# Designing a minibinder against a bacterial Ig-like domain-containing protein

The target is a bacterial Ig-like domain-containing protein from Bacilli.

Target sequence: MTVKESSISTTGLTVIFENNSDEQGVYSEDFLLEEEVEGNWYEVPTIVDEYGFAEPGYELPPSKTEEFTVDWESLYGNLDSGNYRIIKSMANVREPGDYDDYYLAAQFTIE

Starting binder: GVSVRATVERREDDIKVLLSAIRPDEDDPDRYNIFRYVVRNVRRYSREELAERLEERIEELPEELREALREAVEELLDEVEELR

In silico complex, binder last:
């Protein structure tokens, strides 16, 4: 997963997924932001305590590339200048009921 | 199949919980539905308050997910109490 640099703003960005495997990928709108401070990563505080993503999973078929636009304003507000990463979970589905989760990260900078 | 997970993450001054469920779509078995719900700053809630909030979200989900999620929530609540 990489960040589309031209899309970076204080309220959102677009990520690019590439499935280089032969397994079906499934992802959703869920995400997490972390900030790098003195070489360590810390979760960016949210402006709300509770939030949910109850929606269809998006497919990432084998050998496909997909873009996904994230708007974080409602969860995090406007980010300050700093070094960040966006984290998204991806499920590799082998068959119904047989999948595993993993996390993808991409770094970006707010000037 | 239906797959459910409940996780607890401890950060410096925060406990975060995540409920997650993935199931095949009712109309297309090659597609999936994903349900995720996050609560942060869990120490602000009593066990009973947290359980009530998670149950409210579970009741919004399809019936086939509810029992599995309720079992996962009980284990999650016990884990949260150990971390307080």
């Amino acid at each position: 997963m990489t960040v589309k640099e031209s899309s970076i703003s204080t309220t959102g960005l677009t990520v690019i997924f590439e499935n280089n495997s032969d397994e079906q990928g499934v992802y959703s709108e869920d995400f997490l932001l972390e900030e790098e401070v003195e070489g360590n990563w810390y979760e960016v505080p949210t402006i709300v305590d509770e939030y949910g993503f109850a929606e269809p999973g998006y497919e990432l078929p084998p050998s496909k590339t997909e873009e996904f636009t994230v708007d974080w304003e409602s969860l995090y507000g406007n980010l300050d200048s700093g070094n960040y990463r966006i984290i998204k979970s991806m499920a590799n589905v082998r068959e119904p009921g047989d999948y595993d989760d993993y996390y993808l990260a991409a770094q970006f900078t707010i000037e | 199949g239906v797959s459910v997970r409940a996780t607890v993450e401890r950060r410096e001054d925060d406990i975060k919980v995540l409920l997650s469920a993935i199931r095949p779509d009712e109309d297309d078995p090659d597609r999936y539905n994903i349900f995720r719900y996050v609560v942060r700053n869990v120490r602000r809630y009593s066990r009973e308050e947290l359980a009530e909030r998670l149950e409210e979200r579970i009741e919004e989900l399809p019936e086939e997910l509810r029992e599995a999620l309720r079992e996962a929530v009980e284990e999650l609540l016990d884990e949260v109490e150990e971390l307080r």

All structures and outcomes here are computed predictions, not experimental measurements.

## 1. Y32A and V38P

Both substitutions fall in strand 3 of the starting binder, which has no reliably modelled position on the target. With Y32A and V38P, the binder is predicted to grip worse. Its position stays uncertain, so contacts cannot explain the loss, though proline generally disrupts strands.

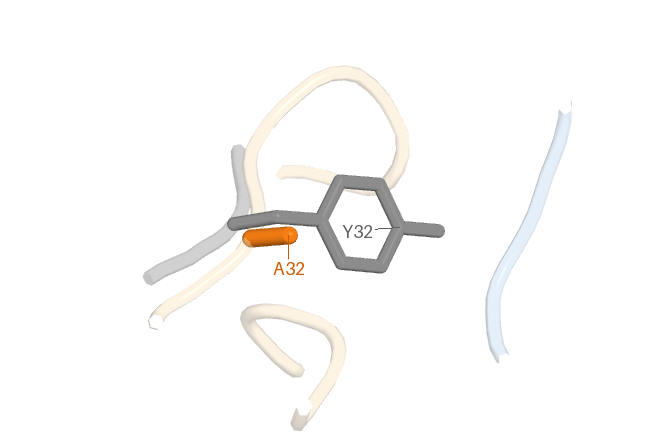
Y32A, with the old binder overlaid on the new pose, the old side chain gray and the new orange; target residues, blue elsewhere, are too distant to draw. Here and below, any dashes link polar atoms that lie close in one sampled model; only those that persist from model to model count as bonds in the text.

## 2. R36L and Y37N

These strand 3 residues likewise have no dependable contacts. R36L and Y37N, applied to the starting binder, yield a looser predicted binder, again without a settled pose. Losing the charge, the aromatic ring or both may be responsible.

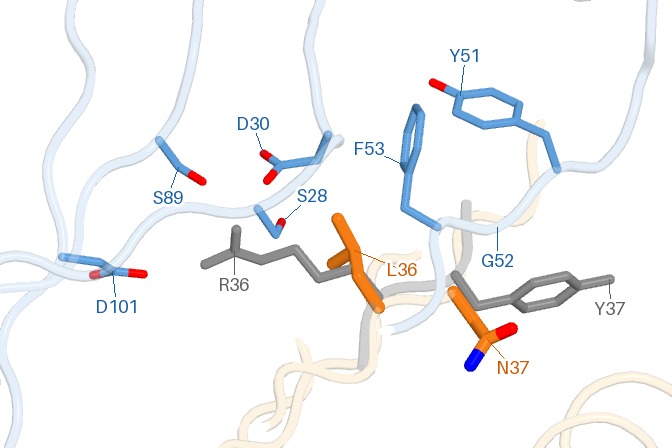
R36L and Y37N, with target residues including D30, Y51 and S89.

## 3. I34W

Binder I34, in strand 3, has no established partner. In the I34W variant, the predicted hold on the target is about the same, so the starting design remains the running best. W34 lies against target S28, S89, M90, A91 and D101, and its backbone hydrogen-bonds to that of target E55. These contacts alone apparently bring no advantage.

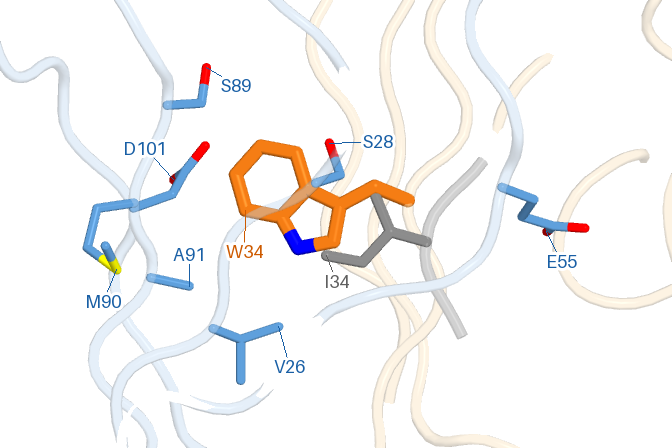
I34W near target S28, E55, S89, M90, A91 and D101.

## 4. I22L and I34W

I34W now comes with I22L in strand 2, another position without known contacts. The pair appears to improve predicted binding greatly, and this variant becomes the running best.

W34 makes the same contacts as before, while binder L22 rests against target Y99 and hydrogen-bonds to it through the backbone. Since I34W alone is neutral, leucine makes the difference here, perhaps because branching farther from the backbone suits the Y99 ring. Whether it would help without W34 is untested.

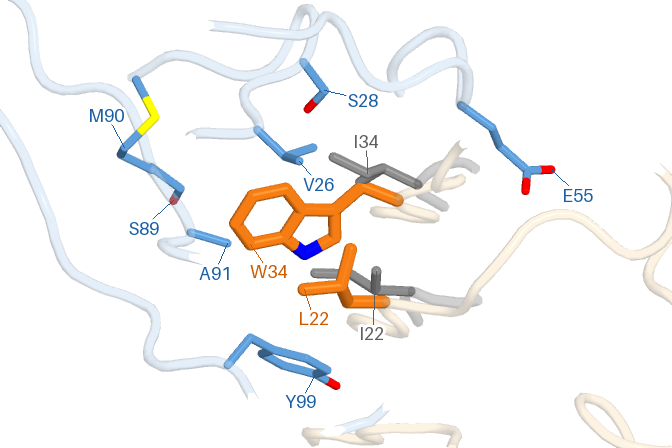
I22L and I34W near target V26, S28, S89, A91 and Y99.

## 5. Y37F

Binder Y37, in strand 3, lies against target Y51. For the Y37F variant, predicted binding deteriorates sharply. F37 touches target E50 and Y51, but among other shifts, binder R23 loses its salt bridge to target E55. Only a hydroxyl is removed, suggesting that this site prefers a polar ring.

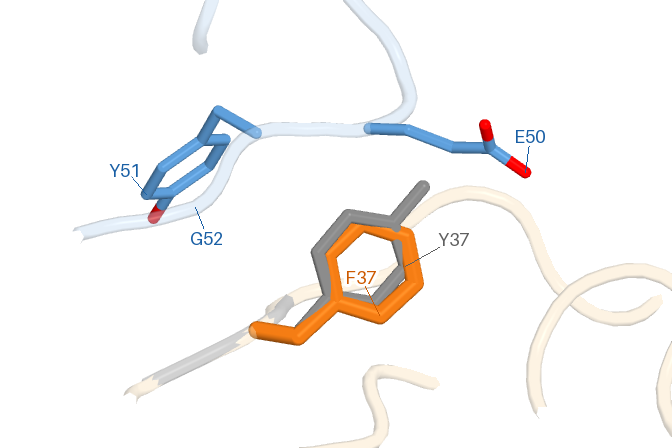
Y37F beside target E50, Y51 and G52.

## 6. N33Q

Binder N33, in strand 3, only grazes target E55, P56 and G57. Should N33Q be made, recognition of the target is expected to deteriorate greatly. The binder no longer docks reliably, which such light contacts do not explain.

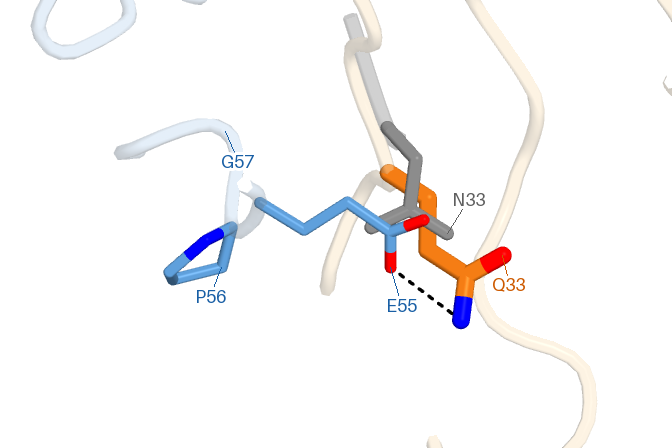
N33Q beside target E55, P56 and G57.

## 7. R11S and R44K

The binder's loop residues R11 and R44 form salt bridges with target E43 and D49, respectively. With R11S and R44K, the modelled grip is much worse. K44 keeps its bridge, whereas S11 has no lasting contact. The lost charge pair is the likelier cause, although neither substitution is tested alone.

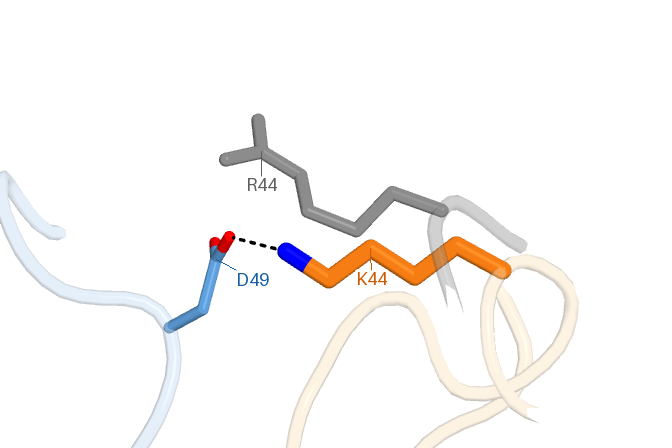
R44K beside target D49.

## 8. S20A and W34R

Binder S20, in strand 2, has no consistent partner, while W34 covers the target patch around S89, M90 and A91. S20A and W34R yield a far looser predicted binder.

A20 stays out of contact. R34 forms a salt bridge with target D101 and hydrogen bonds with S89 and the V26 backbone, but leaves M90 and A91. Polar bonds seemingly cannot replace the broad ring's packing, though S20A may contribute.

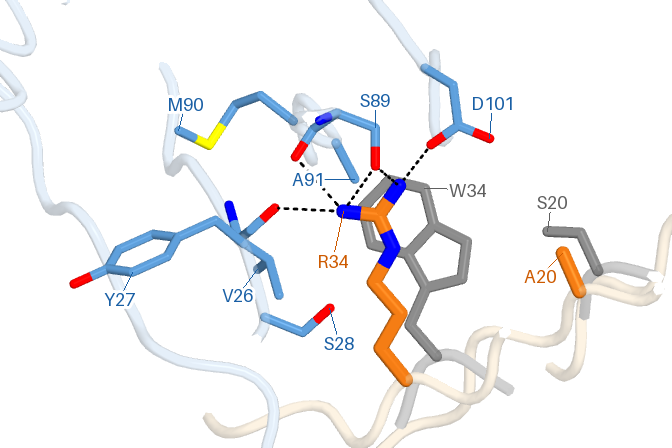
W34R and S20A, with target V26, S89, M90, A91 and D101.

## 9. L22M and F35K

Binder L22 contacts target Y99, and F35 in strand 3 leans on target E55. In the L22M and F35K variant, the computed hold is weaker. M22 touches target A91 and Y99 but lacks leucine's backbone hydrogen bond, a possible cause. K35 still contacts target E55 and adds a hydrogen bond to the F53 backbone.

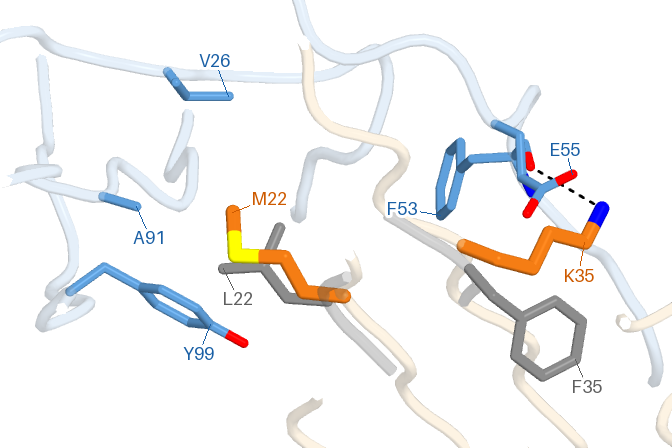
L22M and F35K near target F53, E55, A91 and Y99.

## 10. L22M

Here only binder L22, the partner of target Y99, changes. L22M appears to impair predicted binding severely. M22 reaches target V26, A91 and Y99, yet the backbone hydrogen bond is again missing, and binder R23 loses its bridge to target E55. Flexible methionine may position the strand less well. The milder loss in variant 9 suggests that F35K partly compensates.

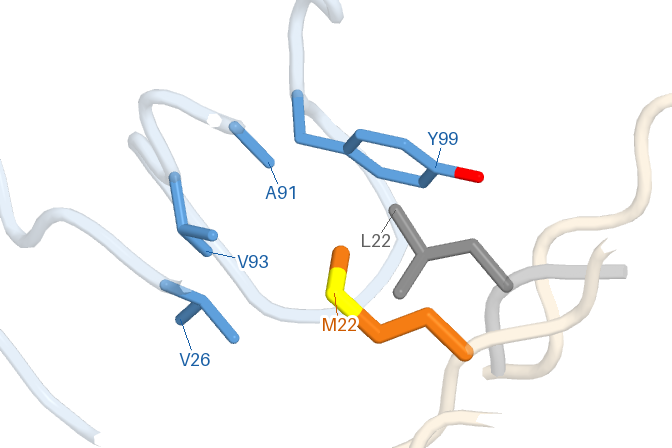
L22M near target V26, A91, V93 and Y99.

## 11. V38W and R44H

Binder V38, in strand 3, touches target Y51 and pairs with its backbone, while binder R44 bridges to target D49. For the V38W and R44H variant, binding is predicted to deteriorate. W38 keeps those Y51 contacts and adds target D30 and F53, but H44 disengages. The lost salt bridge may outweigh the gains, though the two effects cannot be separated.

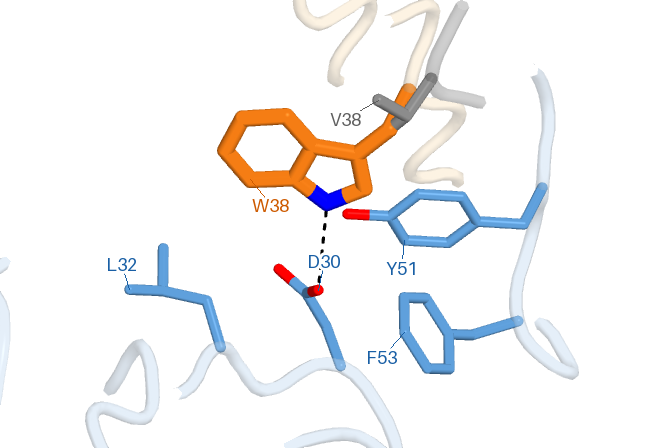
V38W near target D30, L32, Y51 and F53.

## 12. E9Q

Binder E9, in strand 1, sits close to target E43. Should E9Q be made, recognition is expected to improve, and this variant becomes the running best. Q9 only brushes E43, so the gain probably comes from removing repulsion between two negative charges. It comes even though binder S3 and R5 lose contacts with target Y99 and D101.

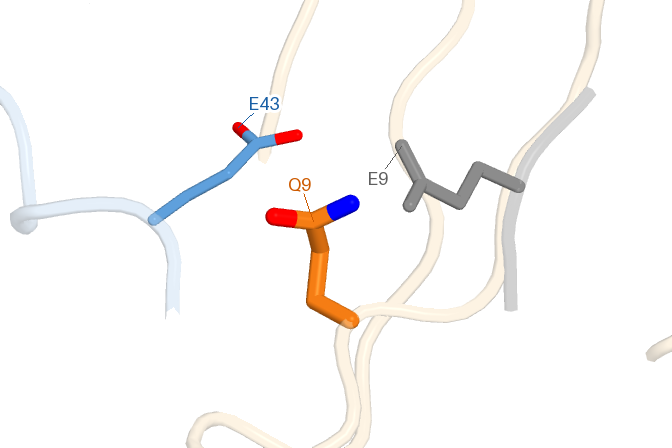
E9Q beside target E43, with the old binder overlaid on the new pose.

## 13. R36Y and R53F

Binder R36, in strand 3, forms a salt bridge with target D30 and a hydrogen bond with S89. Binder R53, in helix 1, bridges to target E50. With R36Y and R53F, the predicted grip is far worse. No reliable pose remains, plausibly because neutral rings cannot replace either charge pair.

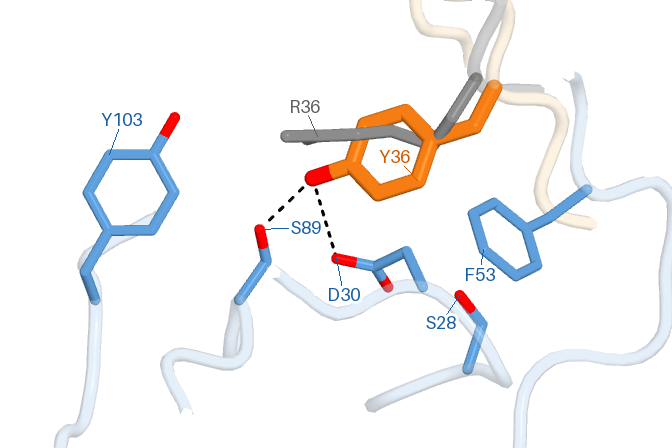
R36Y near target S28, D30, F53, S89 and Y103.

## 14. Y37D and R40A

Binder Y37 now hydrogen-bonds to target E50 besides touching Y51. Its strand 3 neighbour R40 bridges to target E43, bonds to the V44 and D49 backbones, and lies against T46 and Y51. Y37D and R40A yield a much looser binder in the prediction, with no dependable pose. Alanine removes a well-connected side chain and aspartate may repel target E50, so either could be responsible.

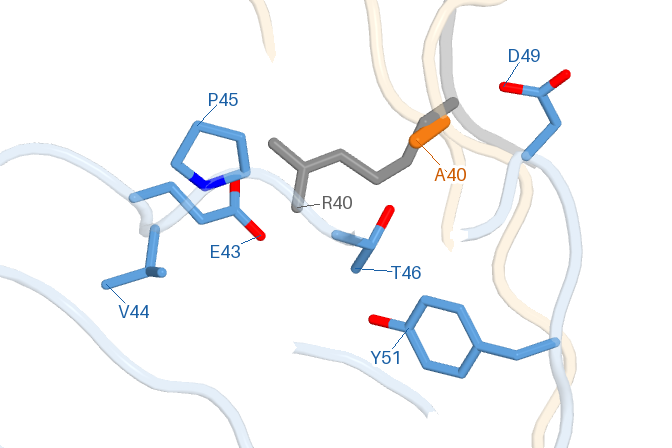
R40A near target E43, V44, T46, D49 and Y51.

## 15. N33R and W34Q

Binder N33 rests on target E55, and W34 on target Y27, S89, M90, A91 and D101. In the N33R and W34Q variant, the modelled hold is much weaker. R33 gains a salt bridge to target E55. Q34 keeps the backbone pairing and bonds to target S28, but abandons tryptophan's patch. As in variant 8, lost ring packing is a likely cause, though not an isolated one.

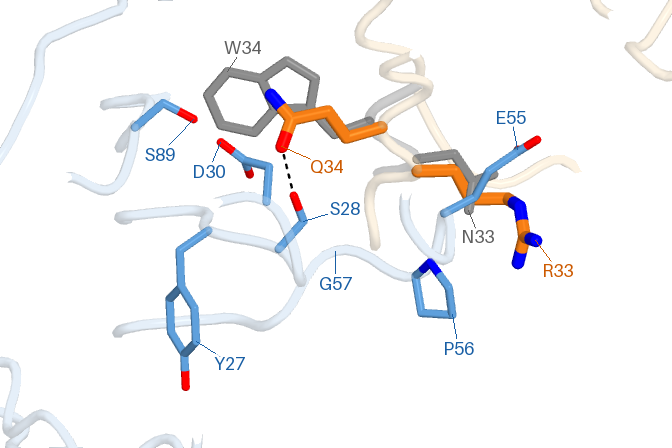
N33R and W34Q near target Y27, S28, E55 and S89.

## 16. Y37F

Y37F is now applied to a running best in which Y37 hydrogen-bonds to target E50. It appears to impair predicted binding greatly. F37 lies against target E50 and Y51 but cannot make that bond. Together with variant 5, this points to the hydroxyl's importance.

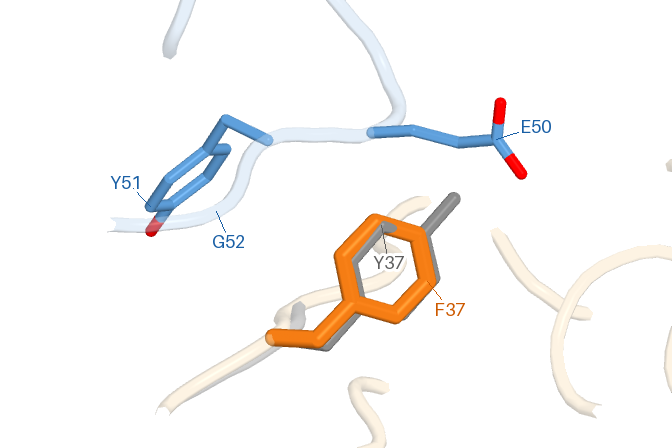
Y37F in the Q9 binder, beside target E50, Y51 and G52.

## 17. N41R

Binder N41, in the loop after strand 3, hydrogen-bonds to target D49. For the N41R variant, predicted binding improves, making it the running best. R41 forms a salt bridge with D49 and hydrogen bonds with the target backbone at T46 and V48, while binder Y45 also bonds to D49. Arginine's charge and reach probably suit this acidic loop.

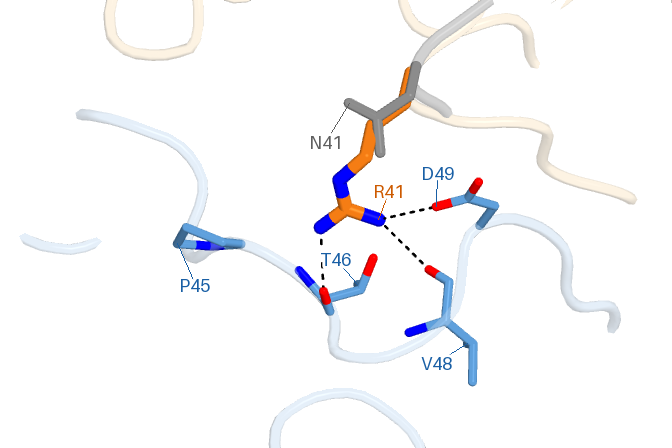
N41R near target P45, T46, V48 and D49.

## 18. L61T

Binder L61, in a loop, makes only glancing contact with target E55. Should L61T be made, recognition is predicted to deteriorate sharply. T61 has no stable partner, and binder R11 and E12 lose contacts with target E35, Y42 and P45. Local contacts explain little; leucine may instead support the binder's own fold.

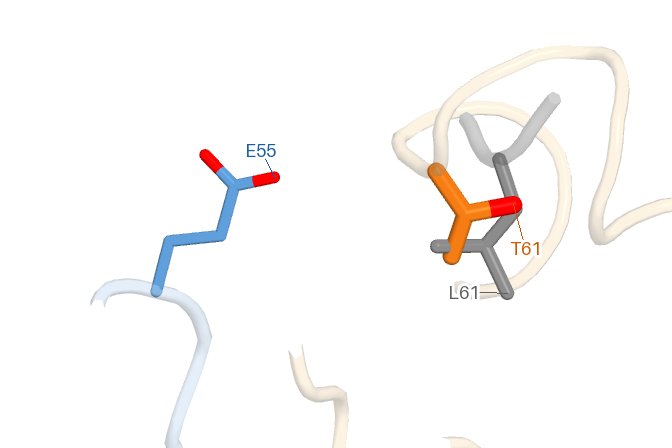
L61T with target E55.

## 19. R23N

Binder R23, in strand 2, forms a salt bridge with target E55. With R23N, the computed grip is far worse. N23 makes no lasting contact, presumably being too short and lacking the charge. Binder R11 also loses its bridge to target E35, and gains along strand 3 do not compensate.

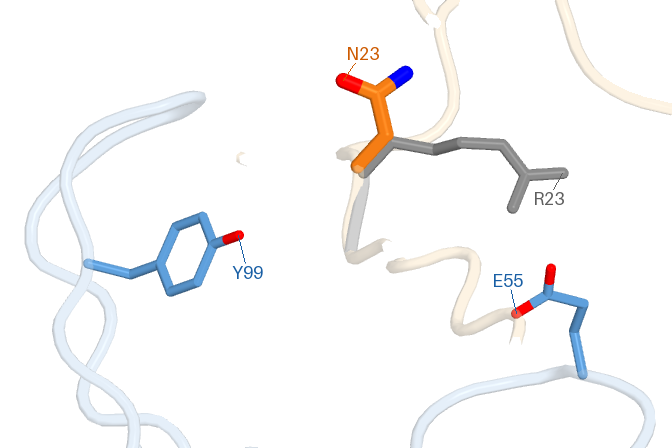
R23N with target E55 and Y99.

## What the target wants from a binder

The overall best is variant 17, which carries E9Q, I22L, I34W and N41R. It has a confidently modelled interface and is predicted to bind far better than the start.

Final binder: GVSVRATVQRREDDIKVLLSALRPDEDDPDRYNWFRYVVRRVRRYSREELAERLEERIEELPEELREALREAVEELLDEVEELR

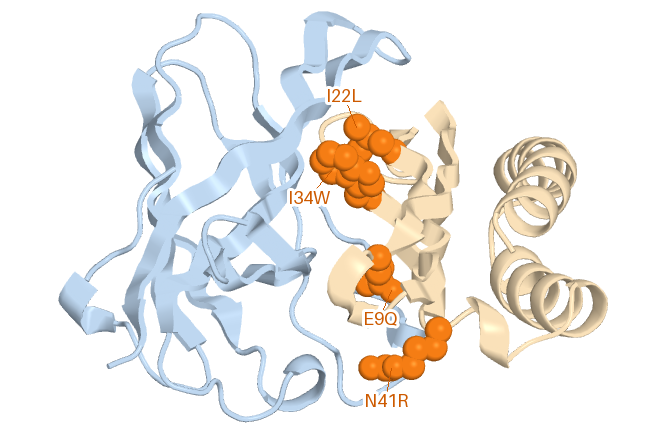
The final complex, with the target pale blue, the binder pale orange and side chains that differ from the start as orange spheres.

The predictions favor a binder whose strand 3 pairs with the target backbone at D49, Y51, E55 and G57. On the binder, they favor tryptophan at 34 over target S89 to A91, leucine at 22 against target Y99, and tyrosine at 37, with its hydroxyl, beside target E50.

Because this target surface is acidic, they also favor positive side chains: binder R23 for target E55 and R41 for target D49. Binder R11, R36, R40, R44 and R53 look worth keeping too, although that evidence comes from paired substitutions. Facing target E43, binder position 9 does better with a neutral amide than an acid.

The predictions argue against giving up these salt bridges, trading the binder's W34 for a polar side chain, or using methionine at 22 or phenylalanine at 37. They also favor retaining binder N33 and L61, since light contact with the target does not make a position safe to change.